# Minibinder mutations against a malonyltransferase

The target is [acyl-carrier-protein] S-malonyltransferase from Geodermatophilaceae.

Target sequence: MTGTAVVLAGEAGVRAGAVDAWLEDAAARAVVDEASAVVGRDVATWWRDPLNLCCDTTAAHVEVVVSGIAGYRSLTERGLRPVVVAGHGVGEYAALVAAGALPLDQVVELVHWRAELLSLSPRPSCAGMAAVVGPGAGEVARAVVEDVGDTGALAVAAVDGPSQVLLAGGCEALARARETVLAAGLELVRLPGRTACHGPLVAPVARHLGAAFADLEWSEPDVPVVPNADGRPTRDPEQLARCLRAHLTSPVQWEATSRALVEAGATEVVEVAAVPVLGPLIRQVHPDLPVHLAAGPGTPLPTTPLEPAPAVPVHTGGET

Starting binder: MDKYEVIDMIYSFLFMYGPEYKDELKEISERIDEFFWNNDIDEEELFELLDKIIDLVKKFEENQ

Backbone model:
Amino acid sequence: MTGTAVVLAGEAGVRAGAVDAWLEDAAARAVVDEASAVVGRDVATWWRDPLNLCCDTTAAHVEVVVSGIAGYRSLTERGLRPVVVAGHGVGEYAALVAAGALPLDQVVELVHWRAELLSLSPRPSCAGMAAVVGPGAGEVARAVVEDVGDTGALAVAAVDGPSQVLLAGGCEALARARETVLAAGLELVRLPGRTACHGPLVAPVARHLGAAFADLEWSEPDVPVVPNADGRPTRDPEQLARCLRAHLTSPVQWEATSRALVEAGATEVVEVAAVPVLGPLIRQVHPDLPVHLAAGPGTPLPTTPLEPAPAVPVHTGGET
Amino acid sequence: MDKYEVIDMIYSFLFMYGPEYKDELKEISERIDEFFWNNDIDEEELFELLDKIIDLVKKFEENQ
């Protein structure tokens, strides 16, 4: 029995011009055109300039979400039928659209607003994210966070895998954490971004964003989604909404997600991204699991059997 | 633009281009780490590093 998981990257997957590879494909082009209409600008041109992607959180977050959805729709138009979908960080928004849980236009608008809130919110003058890299990363990360105490100055932002855990916090707290991480024989690697997402420093952003969720038009997705907050596959729109409300202030449970993909029936993974970001993390958990990078519409599909085309006629009178 | 915004911009460029252009970016990567982790920021040099990495990124994009 074969099954394909599709995984959609977050901010680490942002690359200038990445969406251009998809634009010859009509299904992907339709996604990008709708994103341009929602944002009110030519988004493909906006994303070709690496200065926009490195210096404008809104450009970066909208780019990676739209690119993931565009690639997903190109592949499913060619017959890819996933058994489970997941997205890391802001990529969860792309997974929700891809699976049919939320409308594309509402998510593009919401991600745009989310990024603006992150950019404008008060924060410590210096804050960010860093990755603890190496064997035992989880134990070391927990130790450094506990050492800081209940100040909220440092938090686990993502449990990515056995050898990678992300920390979010103030620069002084990160520098103190570095001493402990290096003493344990591991690395602490500074990540891009001026915000300390998935921790307490962005709680005001999460509260403002929560007000916008009331207008979302949730549907039961066509395929299970694994939310970041709990790492458990679900098609229940109420569970998906609860997890999304917790998303920005909760650790990304990516190691749990990686285990859940196989438990949901995945025998292979497709990562929709310009560069491999999530595949290497998934292989920390499942070293022998095939992971395929889909960076354009010419990507070979996995050998998963295609479902037969429906024989039913086009809908009549069923308006949406 | 404050010095922490410039640090964030440099790390963003390093993250985006570092895997492919590791050798070309090595000096900048080591120097920005000294600024960030040691809290020893020379603002004039910091802005020079930003200019250098922007120029390199433009060259990387011309080669693609």

Every structure and binding outcome here comes from computation, and none from experiment.

## Round 1

The starting binder receives Y4->I/F13->Y/W37->Y. Its Y4 touches target S125 and C126, F13 touches target L51 and C54, and W37 lies against target L174, A175, R178, L188 and R190.

The mutant ranks far worse, leaving the start as the incumbent. It cannot be placed reliably on the target, so contacts cannot show which mutation is responsible.

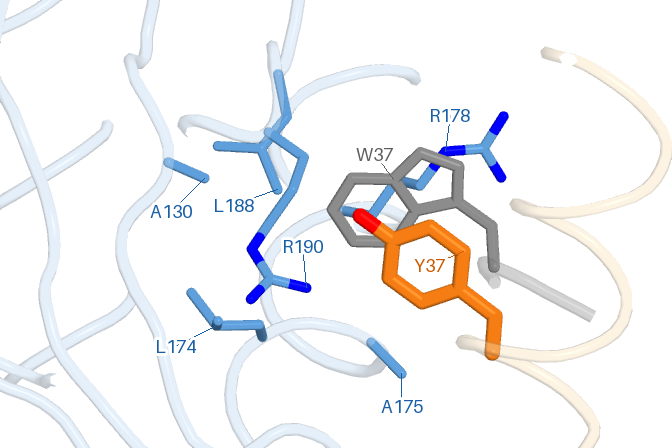
Binder W37->Y, with the old side chain gray, the new one orange, and target residues including L174, R178 and L188 blue. Only one of the repeated predictions is pictured each time, with dashes for its possible hydrogen bonds; the description keeps to bonds found in a majority of the models.

## Round 2

In D8->A/F36->Y/E61->R, D8 starts with a salt bridge to target R190 and a contact with R194. Binder F36 meets target C171 and R190, and E61 meets target P50.

This combination ranks worse. A8 loses the bridge, while Y36 adds a hydrogen bond to target R190, and R61 bonds to target D49 and the R48 backbone. The lost charge pair may outweigh these gains.

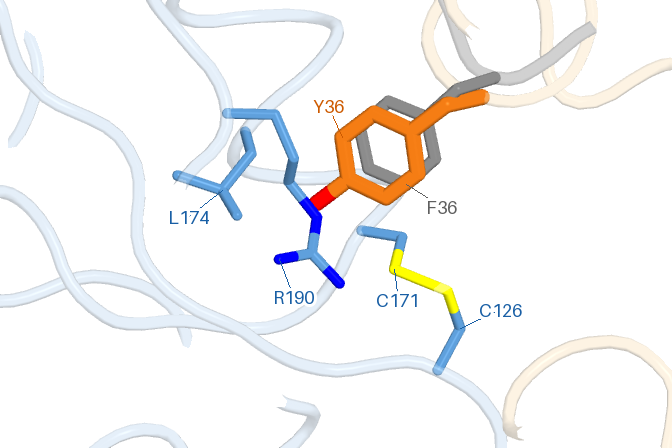
Binder F36->Y beside target C171 and R190.

## Round 3

D8->P/F13->S/M16->F alters helix 1. D8 pairs with target R190, F13 covers target L51 and C54, and M16 contacts target V14, R15, L53 and C54.

The result ranks far worse, with no dependable bound structure. Proline may distort the helix and serine removes nonpolar surface, but neither effect is isolated.

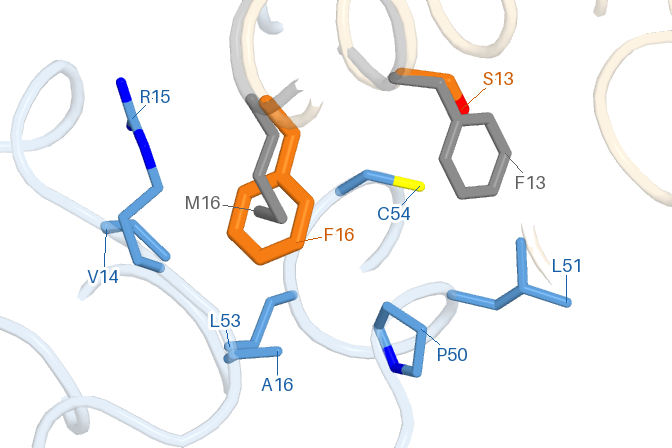
Binder M16->F and F13->S near target V14, R15, L51 and C54.

## Round 4

D8->N/Y17->V/E61->S changes the partner of target R190 and two residues resting on target P50.

It ranks worse than the incumbent. N8 hydrogen-bonds to target R190 without a charge pair, and V17 and S61 make no lasting contact. Both the neutralized charge and the shorter side chains plausibly contribute.

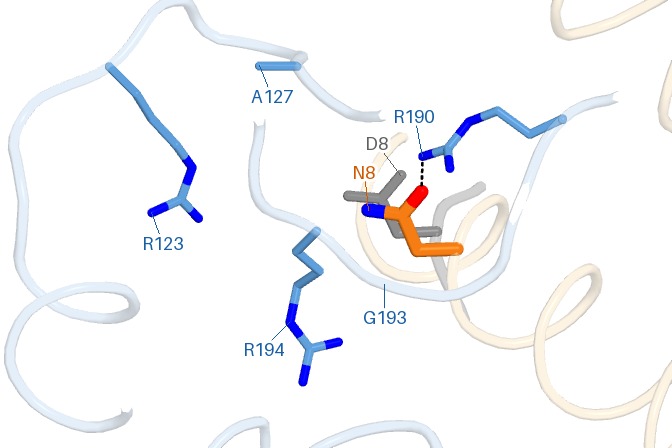
Binder D8->N near target R190 and R194.

## Round 5

K58->Y replaces a helix 3 lysine with no consistent target contact.

The ranking is essentially unchanged, and the incumbent stays. Y58 hydrogen-bonds to target D49 and touches P50 and L51, while binder W37 loses target R190. The gains and the loss may cancel.

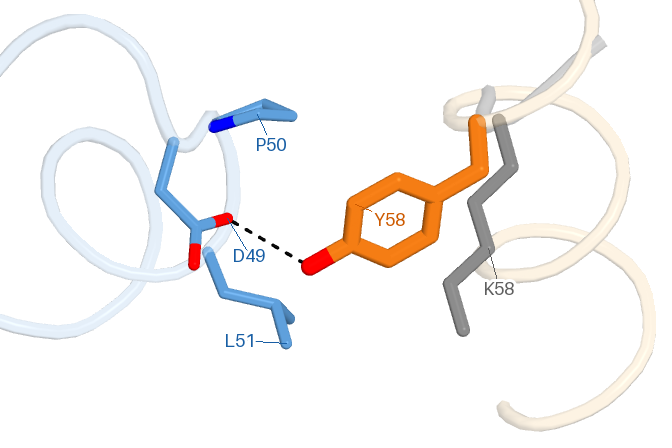
Binder K58->Y beside target D49, P50 and L51.

## Round 6

W37->D mutates the helix 2 tryptophan seated among target L174, A175, R178, L188 and R190.

Alone, this mutation ranks far worse, and no credible complex emerges. Despite the nearby arginines, a small acid apparently cannot replace a broad ring covering leucines and the nonpolar stems of those arginines.

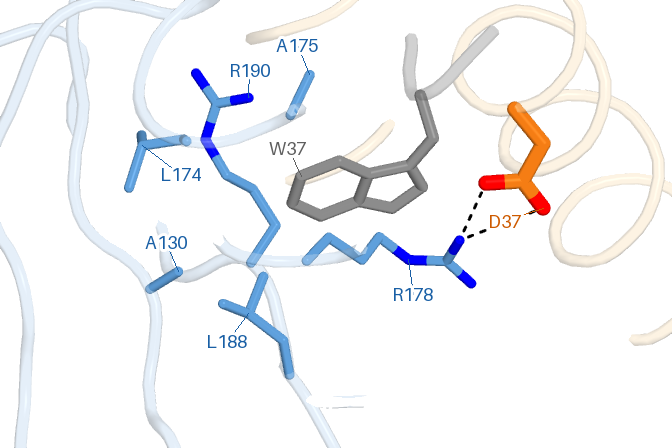
Binder W37->D among target L174, R178, L188 and R190.

## Round 7

F36->Y/W37->Q changes neighbors on helix 2. F36 contacts target C171 and R190, and W37 fills the patch around target L174 and L188.

The pair ranks far worse and has no trustworthy placement. Given round 6, losing tryptophan is the likelier cause, though Y36 may contribute.

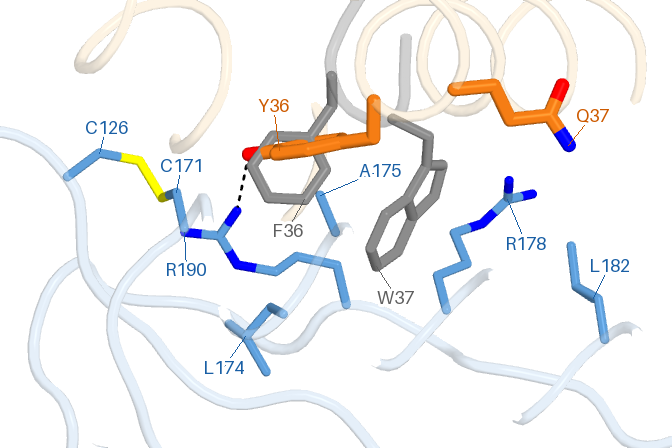
Binder W37->Q and F36->Y near target C171, L174, R178 and R190.

## Round 8

N39->Q lengthens a binder loop residue that has no stable contact with the target.

The design ranks better and becomes the incumbent. Q39 touches target C171, E172 and A175. The extra methylene probably lets the same amide chemistry reach this target helix.

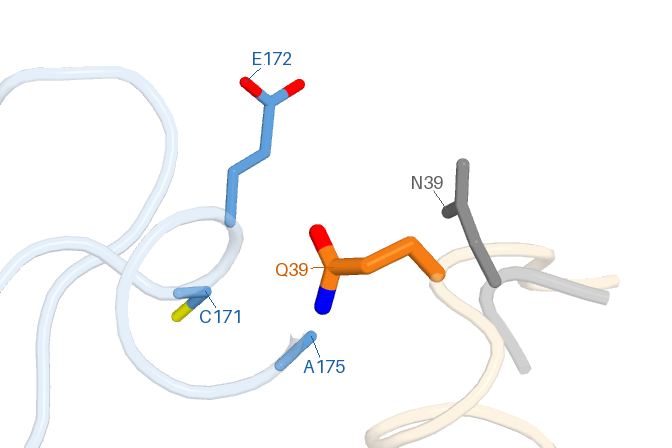
Binder N39->Q beside target C171, E172 and A175.

## Round 9

S12->G removes a helix 1 side chain that rests on target C54.

Glycine ranks worse. It only grazes target C54 and P192, and binder I54 loses target L51. Looser packing or a more flexible helix could account for this.

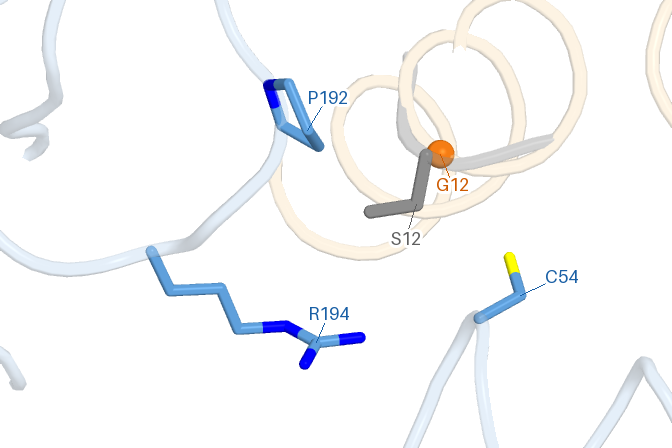
Binder S12->G near target C54 and P192.

## Round 10

Next is Y11->T/W37->Y/E61->R. Y11 and W37 both touch target R190, with W37 also covering the leucine patch, and E61 touches target P50.

The incumbent holds, as this mutant ranks worse. T11 hydrogen-bonds to target R190, Y37 keeps the patch but loses R190, and R61 merely brushes target P50. Target R190 trades its salt bridge with binder D8 for one with binder D33. The smaller ring or this rearrangement may be the cost.

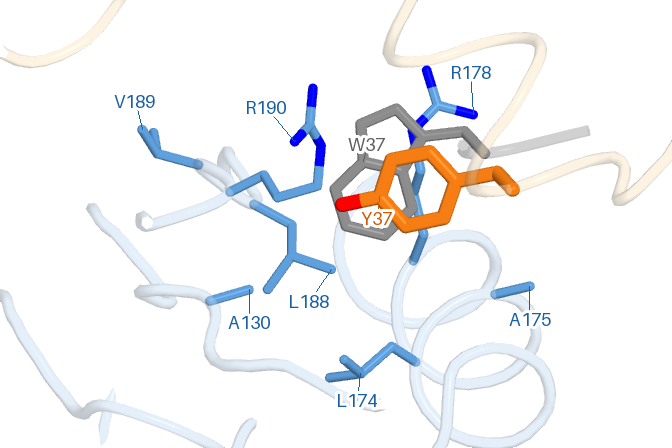
Binder W37->Y among target L174, R178, L188 and R190.

## Round 11

In M9->I/Q64->K, helix 1 residue M9 contacts target C55, while the terminal Q64 has no persistent partner.

This pair ranks better, and both mutations join Q39 in the incumbent. I9 still touches target C55 and K64 stays free, so the contacts do not explain the gain or assign it to either mutation.

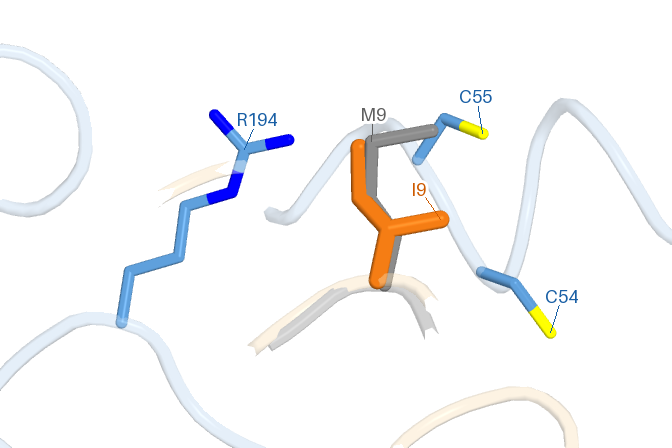
Binder M9->I near target C54 and C55.

## Round 12

F15->N replaces a helix 1 ring lying against target A12 and P192.

The two designs rank about level, so F15 stays. N15 keeps only the target P192 contact, suggesting that the ring contributes little here.

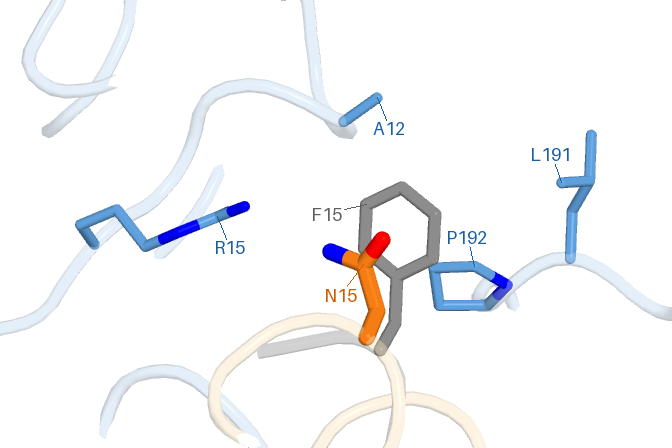
Binder F15->N near target A12, R15 and P192.

## Round 13

F13->Q puts an amide where phenylalanine touches target L51 and C54.

It ranks far worse. Q13 retains only target C54, while binder M16 loses that cysteine and Y17 loses target P50. A polar group probably suits this nonpolar surface poorly and unsettles neighboring contacts.

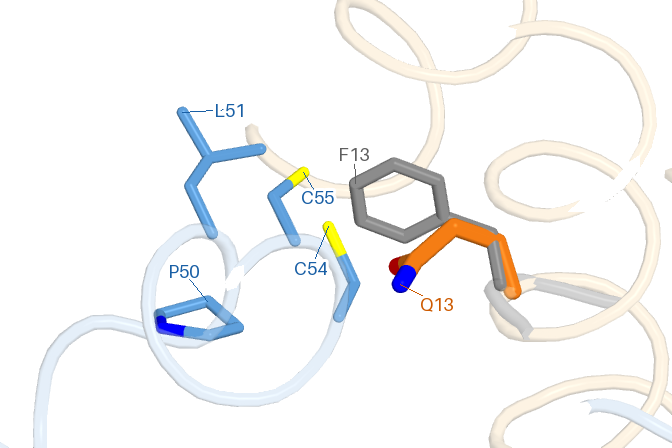
Binder F13->Q beside target P50, L51 and C54.

## Round 14

Y11->V/W37->L/Q39->V installs aliphatic side chains. Beforehand, Y11 touches target R190, W37 spans the leucine patch, and Q39 meets target C171 and E172.

Against the incumbent, this ranks far worse. V11 adds target L191 and P192, but L37 keeps only target R178, V39 disengages, and binder F36 loses target C171. Hydrophobicity alone seems insufficient at position 37, though the other mutations may share the blame.

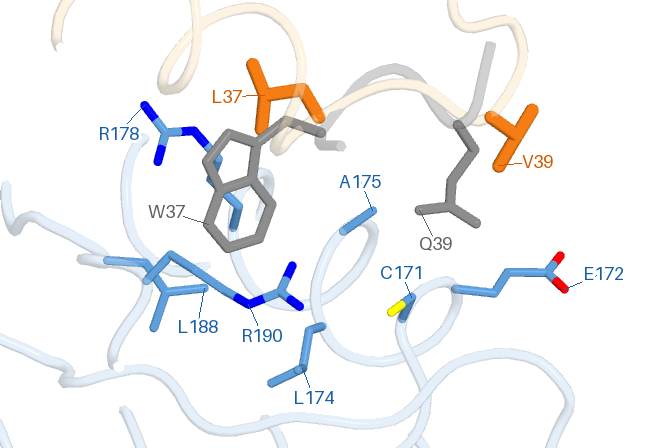
Binder W37->L and Q39->V near target C171, E172, L174 and R178.

## Round 15

F13->L/F15->N/I54->V shrinks three side chains. F13 contacts target L51 and C54, F15 contacts target A12 and P192, and I54, on helix 3, contacts target L51.

The trio ranks better and is carried forward. L13 keeps target C54, V54 keeps target L51, and binder M16 gains target P50. N15 still touches target P192, hydrogen-bonds to the A12 backbone, and bonds to target R15 through its own backbone.

Since N15 alone made little difference, the smaller nonpolar residues may help helix 1 settle where these bonds can form. Their separate effects are untested.

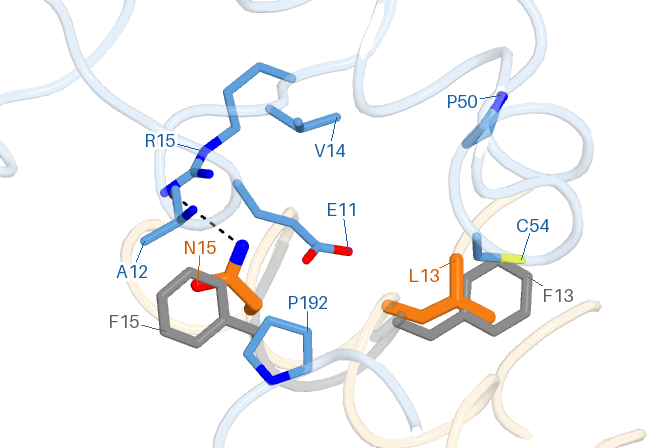
Binder F15->N and F13->L near target A12, R15, C54 and P192.

## Round 16

P19->E/K26->R/K58->Y changes a residue in each helix. P19 skims target R15, and neither lysine holds a target contact.

The ranking hardly moves, and the incumbent is retained. E19 and R26 are unengaged. Y58 again contacts target D49, P50 and L51, while binder E5 loses a salt bridge to target R194. As in round 5, a loss elsewhere may offset the added contacts.

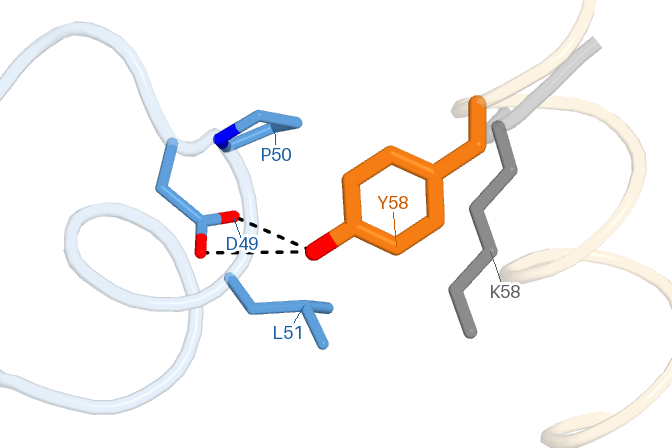
Binder K58->Y next to target D49, P50 and L51.

## Round 17

S12->G/L13->F/V54->I combines glycine with two reversions. S12 and L13 both touch target C54, and binder V54 touches target L51.

This mutant ranks far worse and is dropped. F13 reaches target P50, L51 and C54, but G12 makes only glancing contact, I54 disengages, and binder M16 loses target V14. Glycine's earlier penalty probably combines with the partial undoing of round 15.

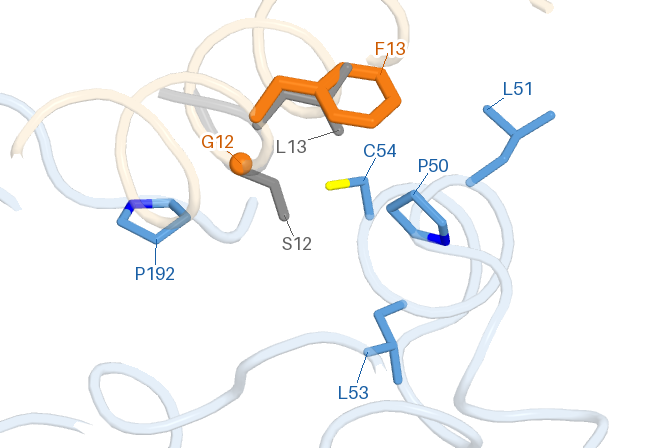
Binder L13->F and S12->G near target P50, L51, C54 and P192.

## The resulting design

The round 15 incumbent is the best overall and ranks far better than the start. It carries M9->I/F13->L/F15->N/N39->Q/I54->V/Q64->K, and its interface is predicted with confidence.

Final binder: MDKYEVIDIIYSLLNMYGPEYKDELKEISERIDEFFWNQDIDEEELFELLDKIVDLVKKFEENK

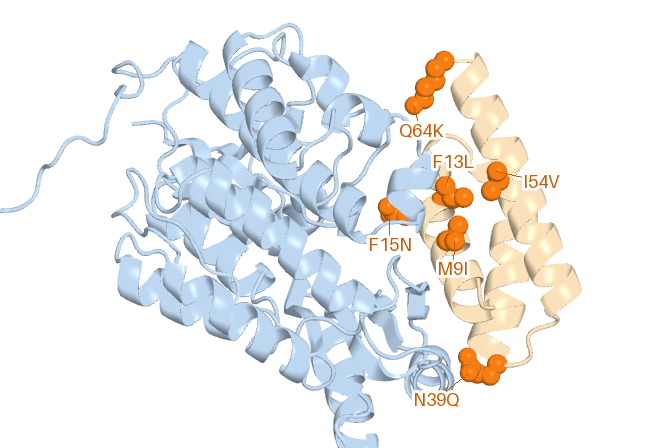
The whole final complex, with the target pale blue, the binder pale orange, and side chains that differ from the start as orange spheres.

## What this target wants

On helix 2, the predictions favor tryptophan at binder position 37, spread across target L174, A175, R178, L188 and R190, with F36 alongside. Every design replacing W37 ranks lower, although only aspartate is tested alone. In the adjoining loop, glutamine at 39 is preferred to asparagine, apparently for its reach.

On helix 1, they favor an acidic D8 facing target R190 and R194, and I9, S12, L13 and M16 gathered around target C54. Position 13 appears to need a nonpolar side chain, with leucine doing well in the company of N15 and V54. Binder Y17, V57 and E61 cover target P50.

The predictions argue against glycine at 12, glutamine at 13 and a small polar residue at 37, and less certainly against removing the charge at 8. Extra contacts from tyrosine at 58 bring no clear gain in predicted binding.